Client: The target is a helix-turn-helix transcriptional regulator from Oscillospiraceae.

Target sequence: MYRYLIGRLKQLGIDRERLADYLGIQKPAISKRFCGHIPWRIDEMYKIMSLVQAPPEELYIFFPPNGGAGIQNQSSKREGASAQ

Starting binder: MSEAKKAAIKKEIKKIKKEIMKLVKKSAKLAEKQGPEADELSEEYLLIEKKVMALIKELRELVAELKA

Consultant: All structures and outcomes here are computed rather than measured, so real binding may differ.

Client: In the binder, Val24 rests against target Asp43 and Tyr46, Glu37 forms a salt bridge with target Lys32, and Leu59 meets target Pro56 and Glu57. Do Val24Trp, Glu37Leu and Leu59Arg together strengthen or weaken the complex?

Consultant: They are predicted to weaken it greatly, leaving no reliable placement for the binder. Tryptophan may be too bulky for valine's space, though any of the three could be responsible.

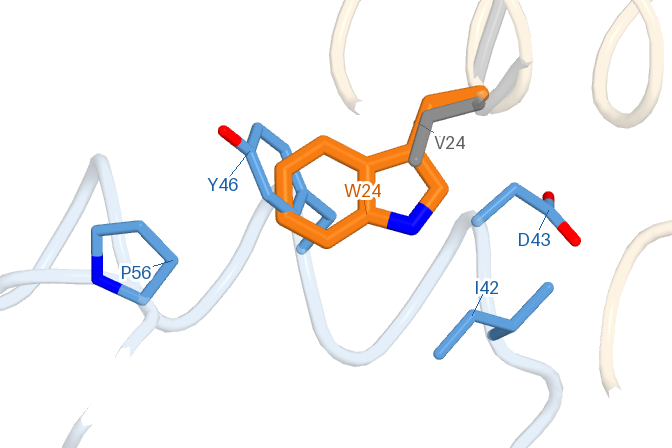
Val24Trp overlaid on the earlier pose near target Ile42, Asp43, Tyr46 and Pro56, with the old side chain gray, the new one orange and target residues blue. Each close-up shows one of several predicted models, with close polar atoms joined by dashes; the text counts only contacts that most of the models share.

Client: Binder Ile20 touches target Tyr46, Ala28 touches target Asp43, and Leu59 touches target Pro56 and Glu57. Is a variant with Ile20Leu, Ala28Ile and Leu59Trp expected to keep, gain or lose binding?

Consultant: Likely to lose binding. Trp59 keeps both partners, but Leu20 and Ile28 only graze theirs, and the binder's loop loses its bonds to target Lys32 and Arg33. The new shapes may seat the first helix less well.

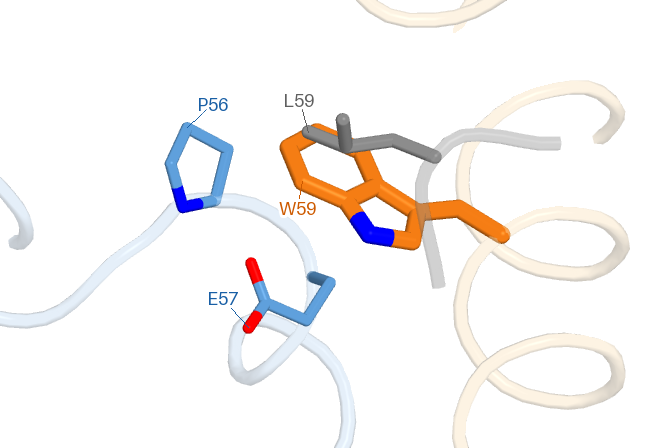
Leu59Trp beside target Pro56 and Glu57.

Client: Binder Lys17 lies against target Pro56, Glu37 pairs with target Lys32, and Glu49 leans on target Ile42. Up, down or flat: binding after Lys17His, Glu37Gly and Glu49Tyr?

Consultant: Down, in the prediction. Tyr49 reaches target Ile42 and Met45, but His17 and Gly37 make only faint contact, and binder Pro36 lets go of target Ile25 and Arg33. Glycine may loosen the loop, although its effect is not isolated.

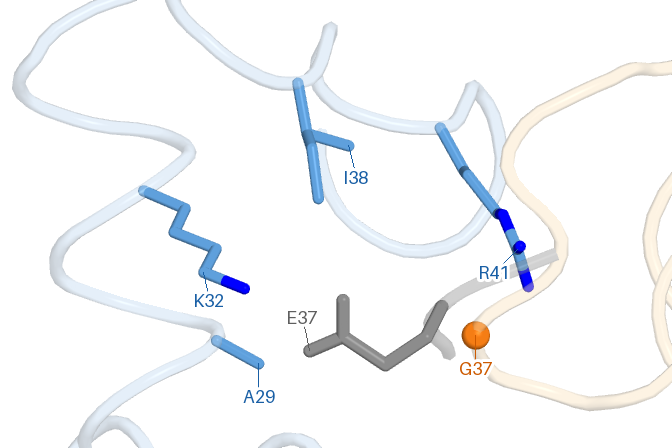
Glu37Gly with target Ala29, Lys32, Ile38 and Arg41.

Client: Binder Glu40, in the loop, has no lasting contact with the target. Does Glu40Lys strengthen or weaken the complex?

Consultant: It is predicted to do neither. Lysine finds no partner either, which probably explains why reversing the charge matters little.

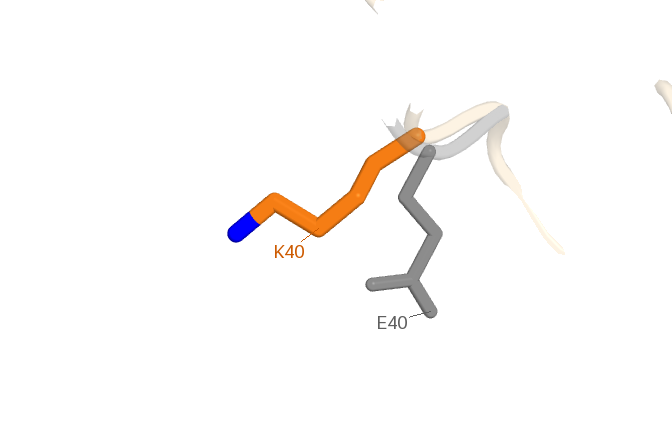
Glu40Lys, with no target residue close enough to draw.

Client: Is Glu37Arg, which replaces the binder's salt bridge partner for target Lys32, expected to keep, gain or lose binding?

Consultant: Likely to keep it. Arg37 has no stable contact, and binder Ala28 and Pro36 lose contacts too, so the salt bridge appears dispensable. The starting binder remains the best design so far.

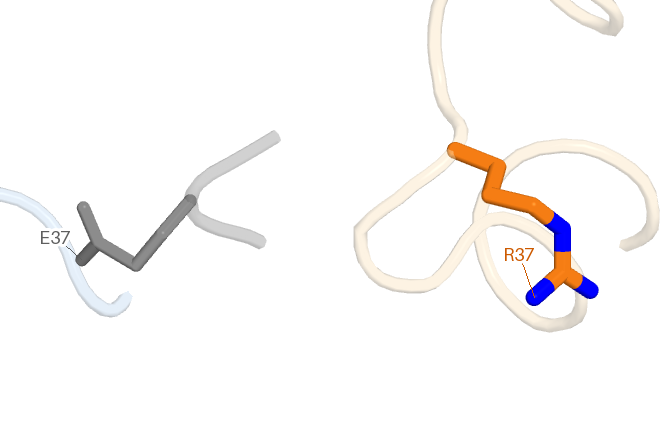
Glu37Arg with the old binder overlaid on the new pose and no target residue near enough to draw.

Client: Binder Leu41 sits against target Arg41, Glu49 against target Ile42, and Ile56 against target Leu59. Up, down or flat: binding after Leu41Gly, Glu49Leu and Ile56Phe?

Consultant: Far down, by prediction, with no dependable bound arrangement. Glycine removes a side chain from the loop and phenylalanine may crowd the second helix's contact face, but the causes cannot be separated.

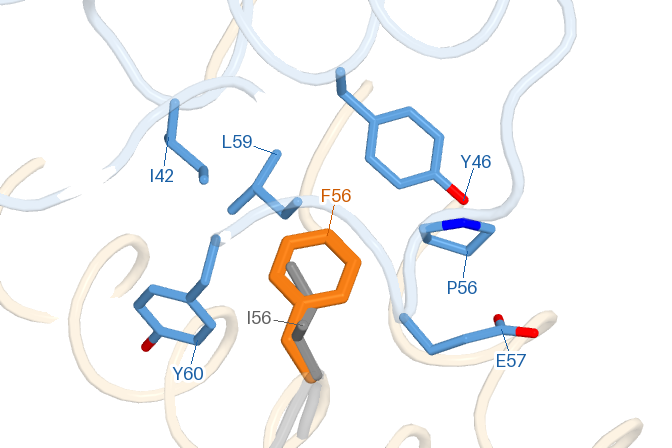
Ile56Phe overlaid on the earlier pose, among target residues including Tyr46, Pro56 and Leu59.

Client: In the binder's loop, Glu37 pairs with target Lys32, Asp39 has no regular partner, and Leu41 touches target Arg41. Do Glu37Asp, Asp39Ile and Leu41Met strengthen or weaken the complex?

Consultant: They strengthen the modelled complex greatly, and all three carry forward in the best design so far. Asp37 brushes target Ala29, Ile38 and Arg41, while Ile39 skims target His37, Ile38 and Pro39. Met41 stays on target Arg41, now joined by binder Ala31. Binder Met53 gains target Met45, though binder Tyr45 loses a hydrogen bond to target Asp43. A less charged, more hydrophobic loop may suit the target's own loop better, but no single substitution can take the credit.

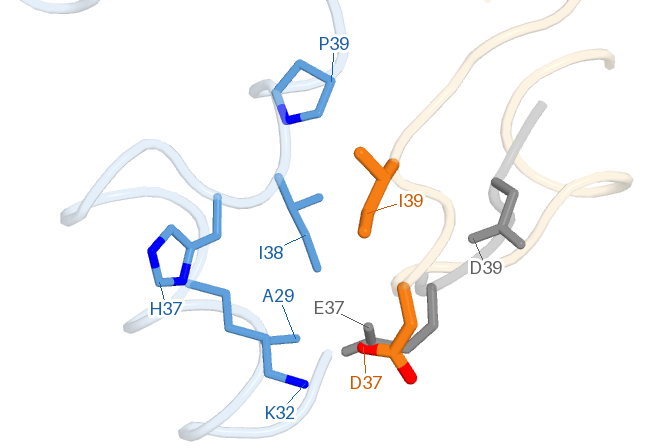
Glu37Asp and Asp39Ile with target Ala29, Lys32, His37, Ile38 and Pro39.

Client: Binder Val63, late in the second helix, touches target Glu57. Is Val63Asn expected to keep, gain or lose binding?

Consultant: Likely to lose binding. Asn63 forms a hydrogen bond with that glutamate, but binder Tyr45 no longer nestles against target Ile42. The new bond may not repay the cost of taking polar groups out of water.

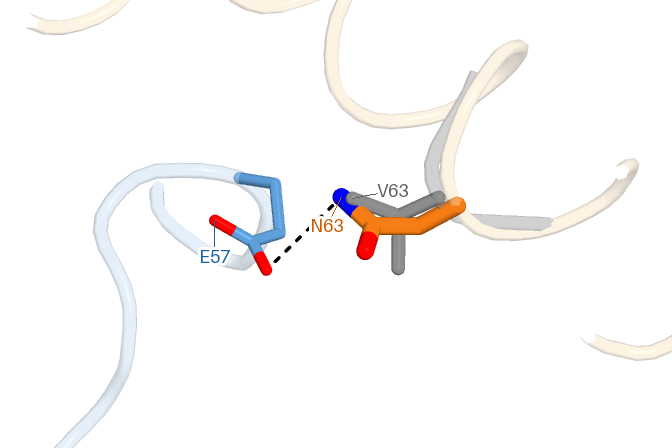
Val63Asn beside target Glu57.

Client: Binder Met53, in the second helix, contacts target Met45, Leu59 and Tyr60. Up, down or flat: binding after Met53Phe?

Consultant: Up, as computed, so Phe53 joins the best design so far. It keeps target Met45 and Leu59 and gives up Tyr60. A rigid aromatic ring probably fills this hydrophobic patch better than flexible methionine.

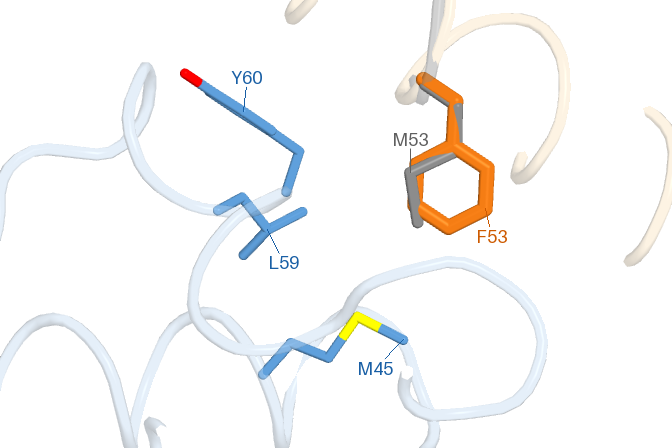
Met53Phe with target Met45, Leu59 and Tyr60.

Client: Binder Tyr45 lies on target Ile42 and hydrogen-bonds to its backbone. Binder Glu49 touches the same residue, and Arg60 touches target Tyr60. Do Tyr45Ala, Glu49Asp and Arg60Ile strengthen or weaken the complex?

Consultant: They are expected to weaken it severely. Asp49 retains target Ile42 and Ile60 meets target Glu57 and Tyr60, but Ala45 loses contact. Binder Gly35 and Ala38 also lose their backbone hydrogen bonds to target Arg41. Removing tyrosine's ring and hydroxyl is a plausible cause, though not an isolated one.

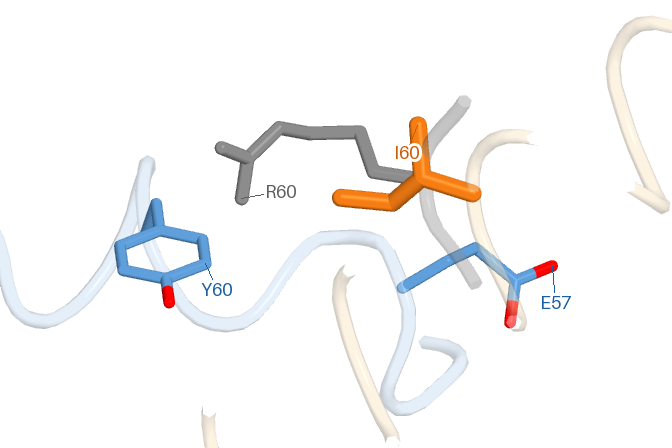
Arg60Ile beside target Glu57 and Tyr60.

Client: Binder Gly35 bonds to target Arg41 through its backbone, while binder Glu19 and Leu46 have no consistent target partners. Is a variant with Glu19Lys, Gly35Asp and Leu46Gln expected to keep, gain or lose binding?

Consultant: Likely to lose much of its predicted binding, even though binder Asp37 gains a salt bridge to target Lys32. Lys19 and Gln46 stay unengaged, and Asp35 only grazes target Arg41. The turn may need a backbone shape that glycine adopts most easily, though the other substitutions could contribute.

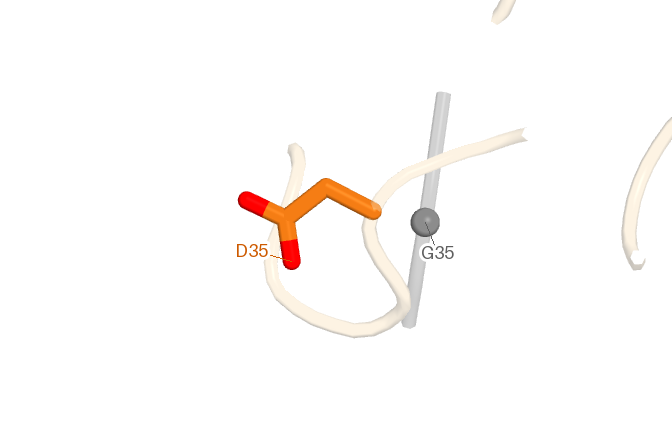
Gly35Asp, with no target residue within drawing range.

Client: Binder Ser27 lightly touches target Ile42 and Asp43, while binder Gln34 and Glu40 make no lasting contact. Up, down or flat: binding after Ser27Gly, Gln34Glu and Glu40Lys?

Consultant: Sharply down, in the prediction. Contacts at those positions hardly change, yet the binder shifts, pulling its Ile20 and Met21 off target Tyr46 and its Val24 off target Asp43. Glycine may destabilize the first helix.

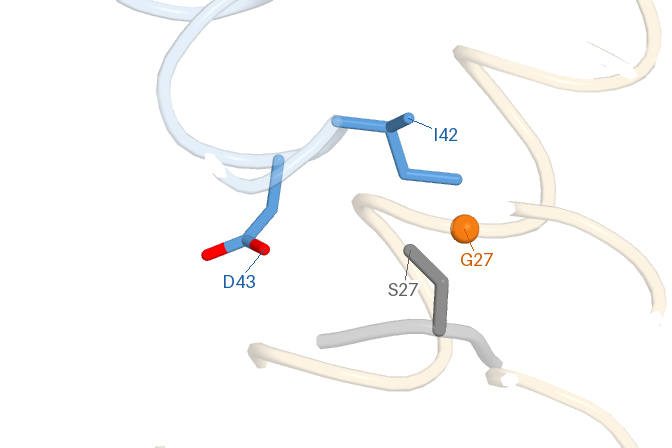
Ser27Gly beside target Ile42 and Asp43.

Client: Binder Val24 rests against target Asp43 and Tyr46. Does Val24Ala strengthen or weaken the complex?

Consultant: It weakens the modelled complex greatly. Ala24 keeps only target Tyr46, while binder Ala28 and Ala31 lose target Asp43 and Arg41 respectively. New hydrogen bonds from binder Tyr45 to target Asp43 do not compensate. Valine seems to supply the bulk that seats this helix.

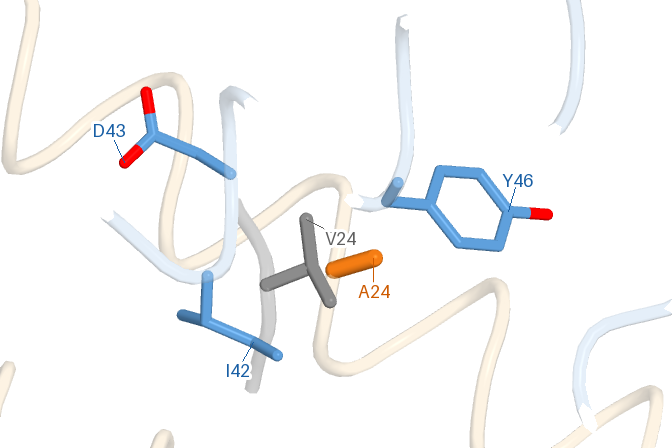
Val24Ala with target Ile42, Asp43 and Tyr46.

Client: Binder Glu49 leans on target Ile42, while binder Leu30 and Glu40 have no stable target contact. Is a variant with Leu30Ile, Glu40Lys and Glu49Asp expected to keep, gain or lose binding?

Consultant: A large loss is expected. Asp49 scarcely reaches target Ile42, and binder Gly35 and Ala38 lose their bonds to target Arg41. Both variants containing Glu49Asp lose those bonds, hinting that side chain length matters, but both carry other substitutions.

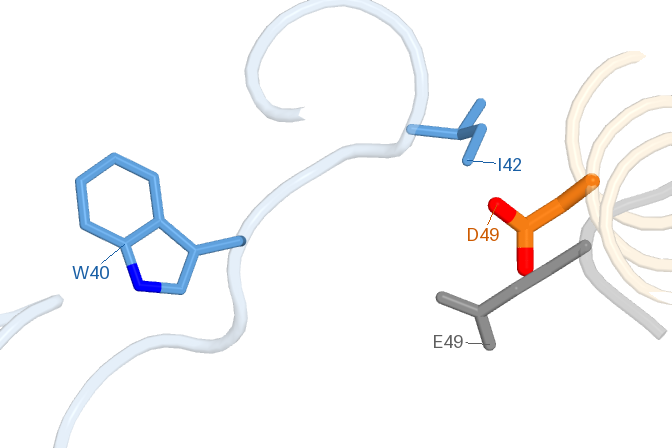
Glu49Asp beside target Trp40 and Ile42.

Client: Binder Ser27 has only that light contact with target Ile42 and Asp43. Up, down or flat: binding after Ser27Gly alone?

Consultant: Far down, as computed. Gly27 just brushes target Ile42, and the binder shifts, with its Ile20 leaving target Tyr46, Val24 leaving target Asp43 and Ala31 leaving target Arg41. This substitution is therefore damaging by itself. Serine's slight contacts hardly explain that, so added helix flexibility is a reasonable inference.

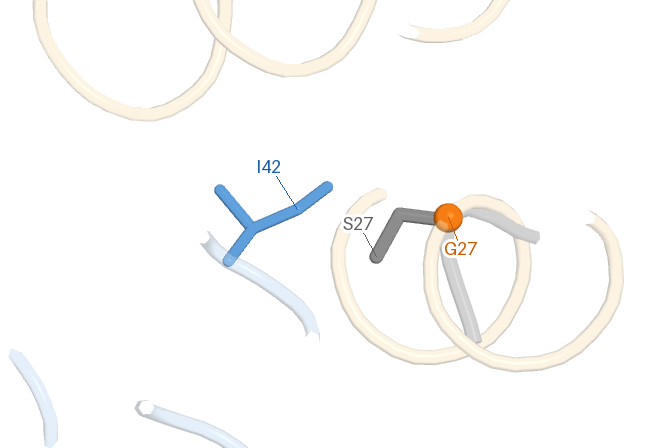
Ser27Gly near target Ile42, with the old binder overlaid on the new pose.

Client: Binder Ile20 touches target Tyr46, Met41 touches target Arg41, and Tyr45 holds target Ile42. Do Ile20Gly, Met41Gln and Tyr45Thr strengthen or weaken the complex?

Consultant: They are predicted to weaken it greatly. Gly20 and Thr45 lose contact, and Gln41 only skims target Pro39 and Arg41. Stripping hydrophobic surface from both helices and the loop at once probably accounts for it.

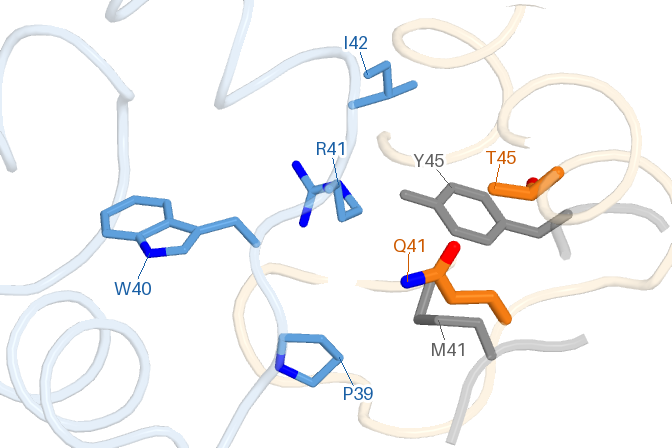
Met41Gln and Tyr45Thr with target Pro39, Trp40, Arg41 and Ile42.

Client: Which design is best overall?

Consultant: The one carrying Glu37Asp, Asp39Ile, Leu41Met and Met53Phe, predicted to bind far better than the start: MSEAKKAAIKKEIKKIKKEIMKLVKKSAKLAEKQGPDAIEMSEEYLLIEKKVFALIKELRELVAELKA

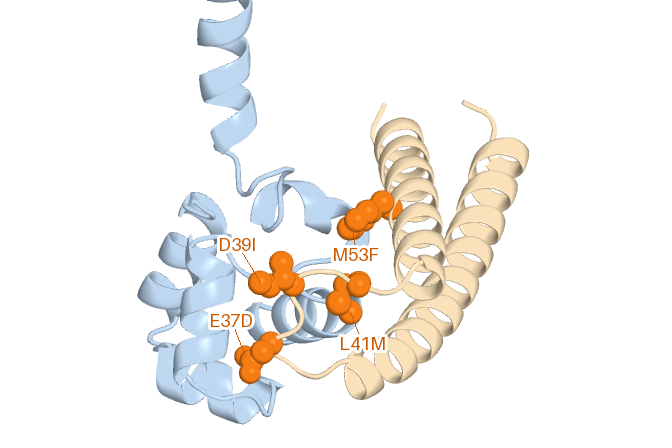
The final complex, with the target pale blue, the binder pale orange and side chains that differ from the start as orange spheres.

Client: What does this target want from a binder?

Consultant: The predictions favor two largely hydrophobic helix faces joined by a closely fitting loop. On the binder's first helix, Ile20, Met21 and medium-sized Val24 cover target Tyr46, with Val24 and small Ala28 against target Asp43. Target Arg41 is held by binder Ala31, Met41 and the backbones of Gly35 and Ala38, and the loop's Asp37, Ile39 and Met41 are favored as a set.

On the second helix, they favor binder Tyr45, Glu49 and Val52 around target Ile42, aromatic Phe53 against target Met45 and Leu59, and nonpolar Ile56, Leu59 and Val63 along target Leu59, Pro56 and Glu57.

They most clearly disfavor glycine at binder position 27, alanine at 24 and asparagine at 63. Replacing binder Gly35 or Tyr45, or shortening Glu49, also looks risky, although that evidence comes from combined substitutions. An added hydrogen bond or salt bridge does not appear to make up for a poorer fit.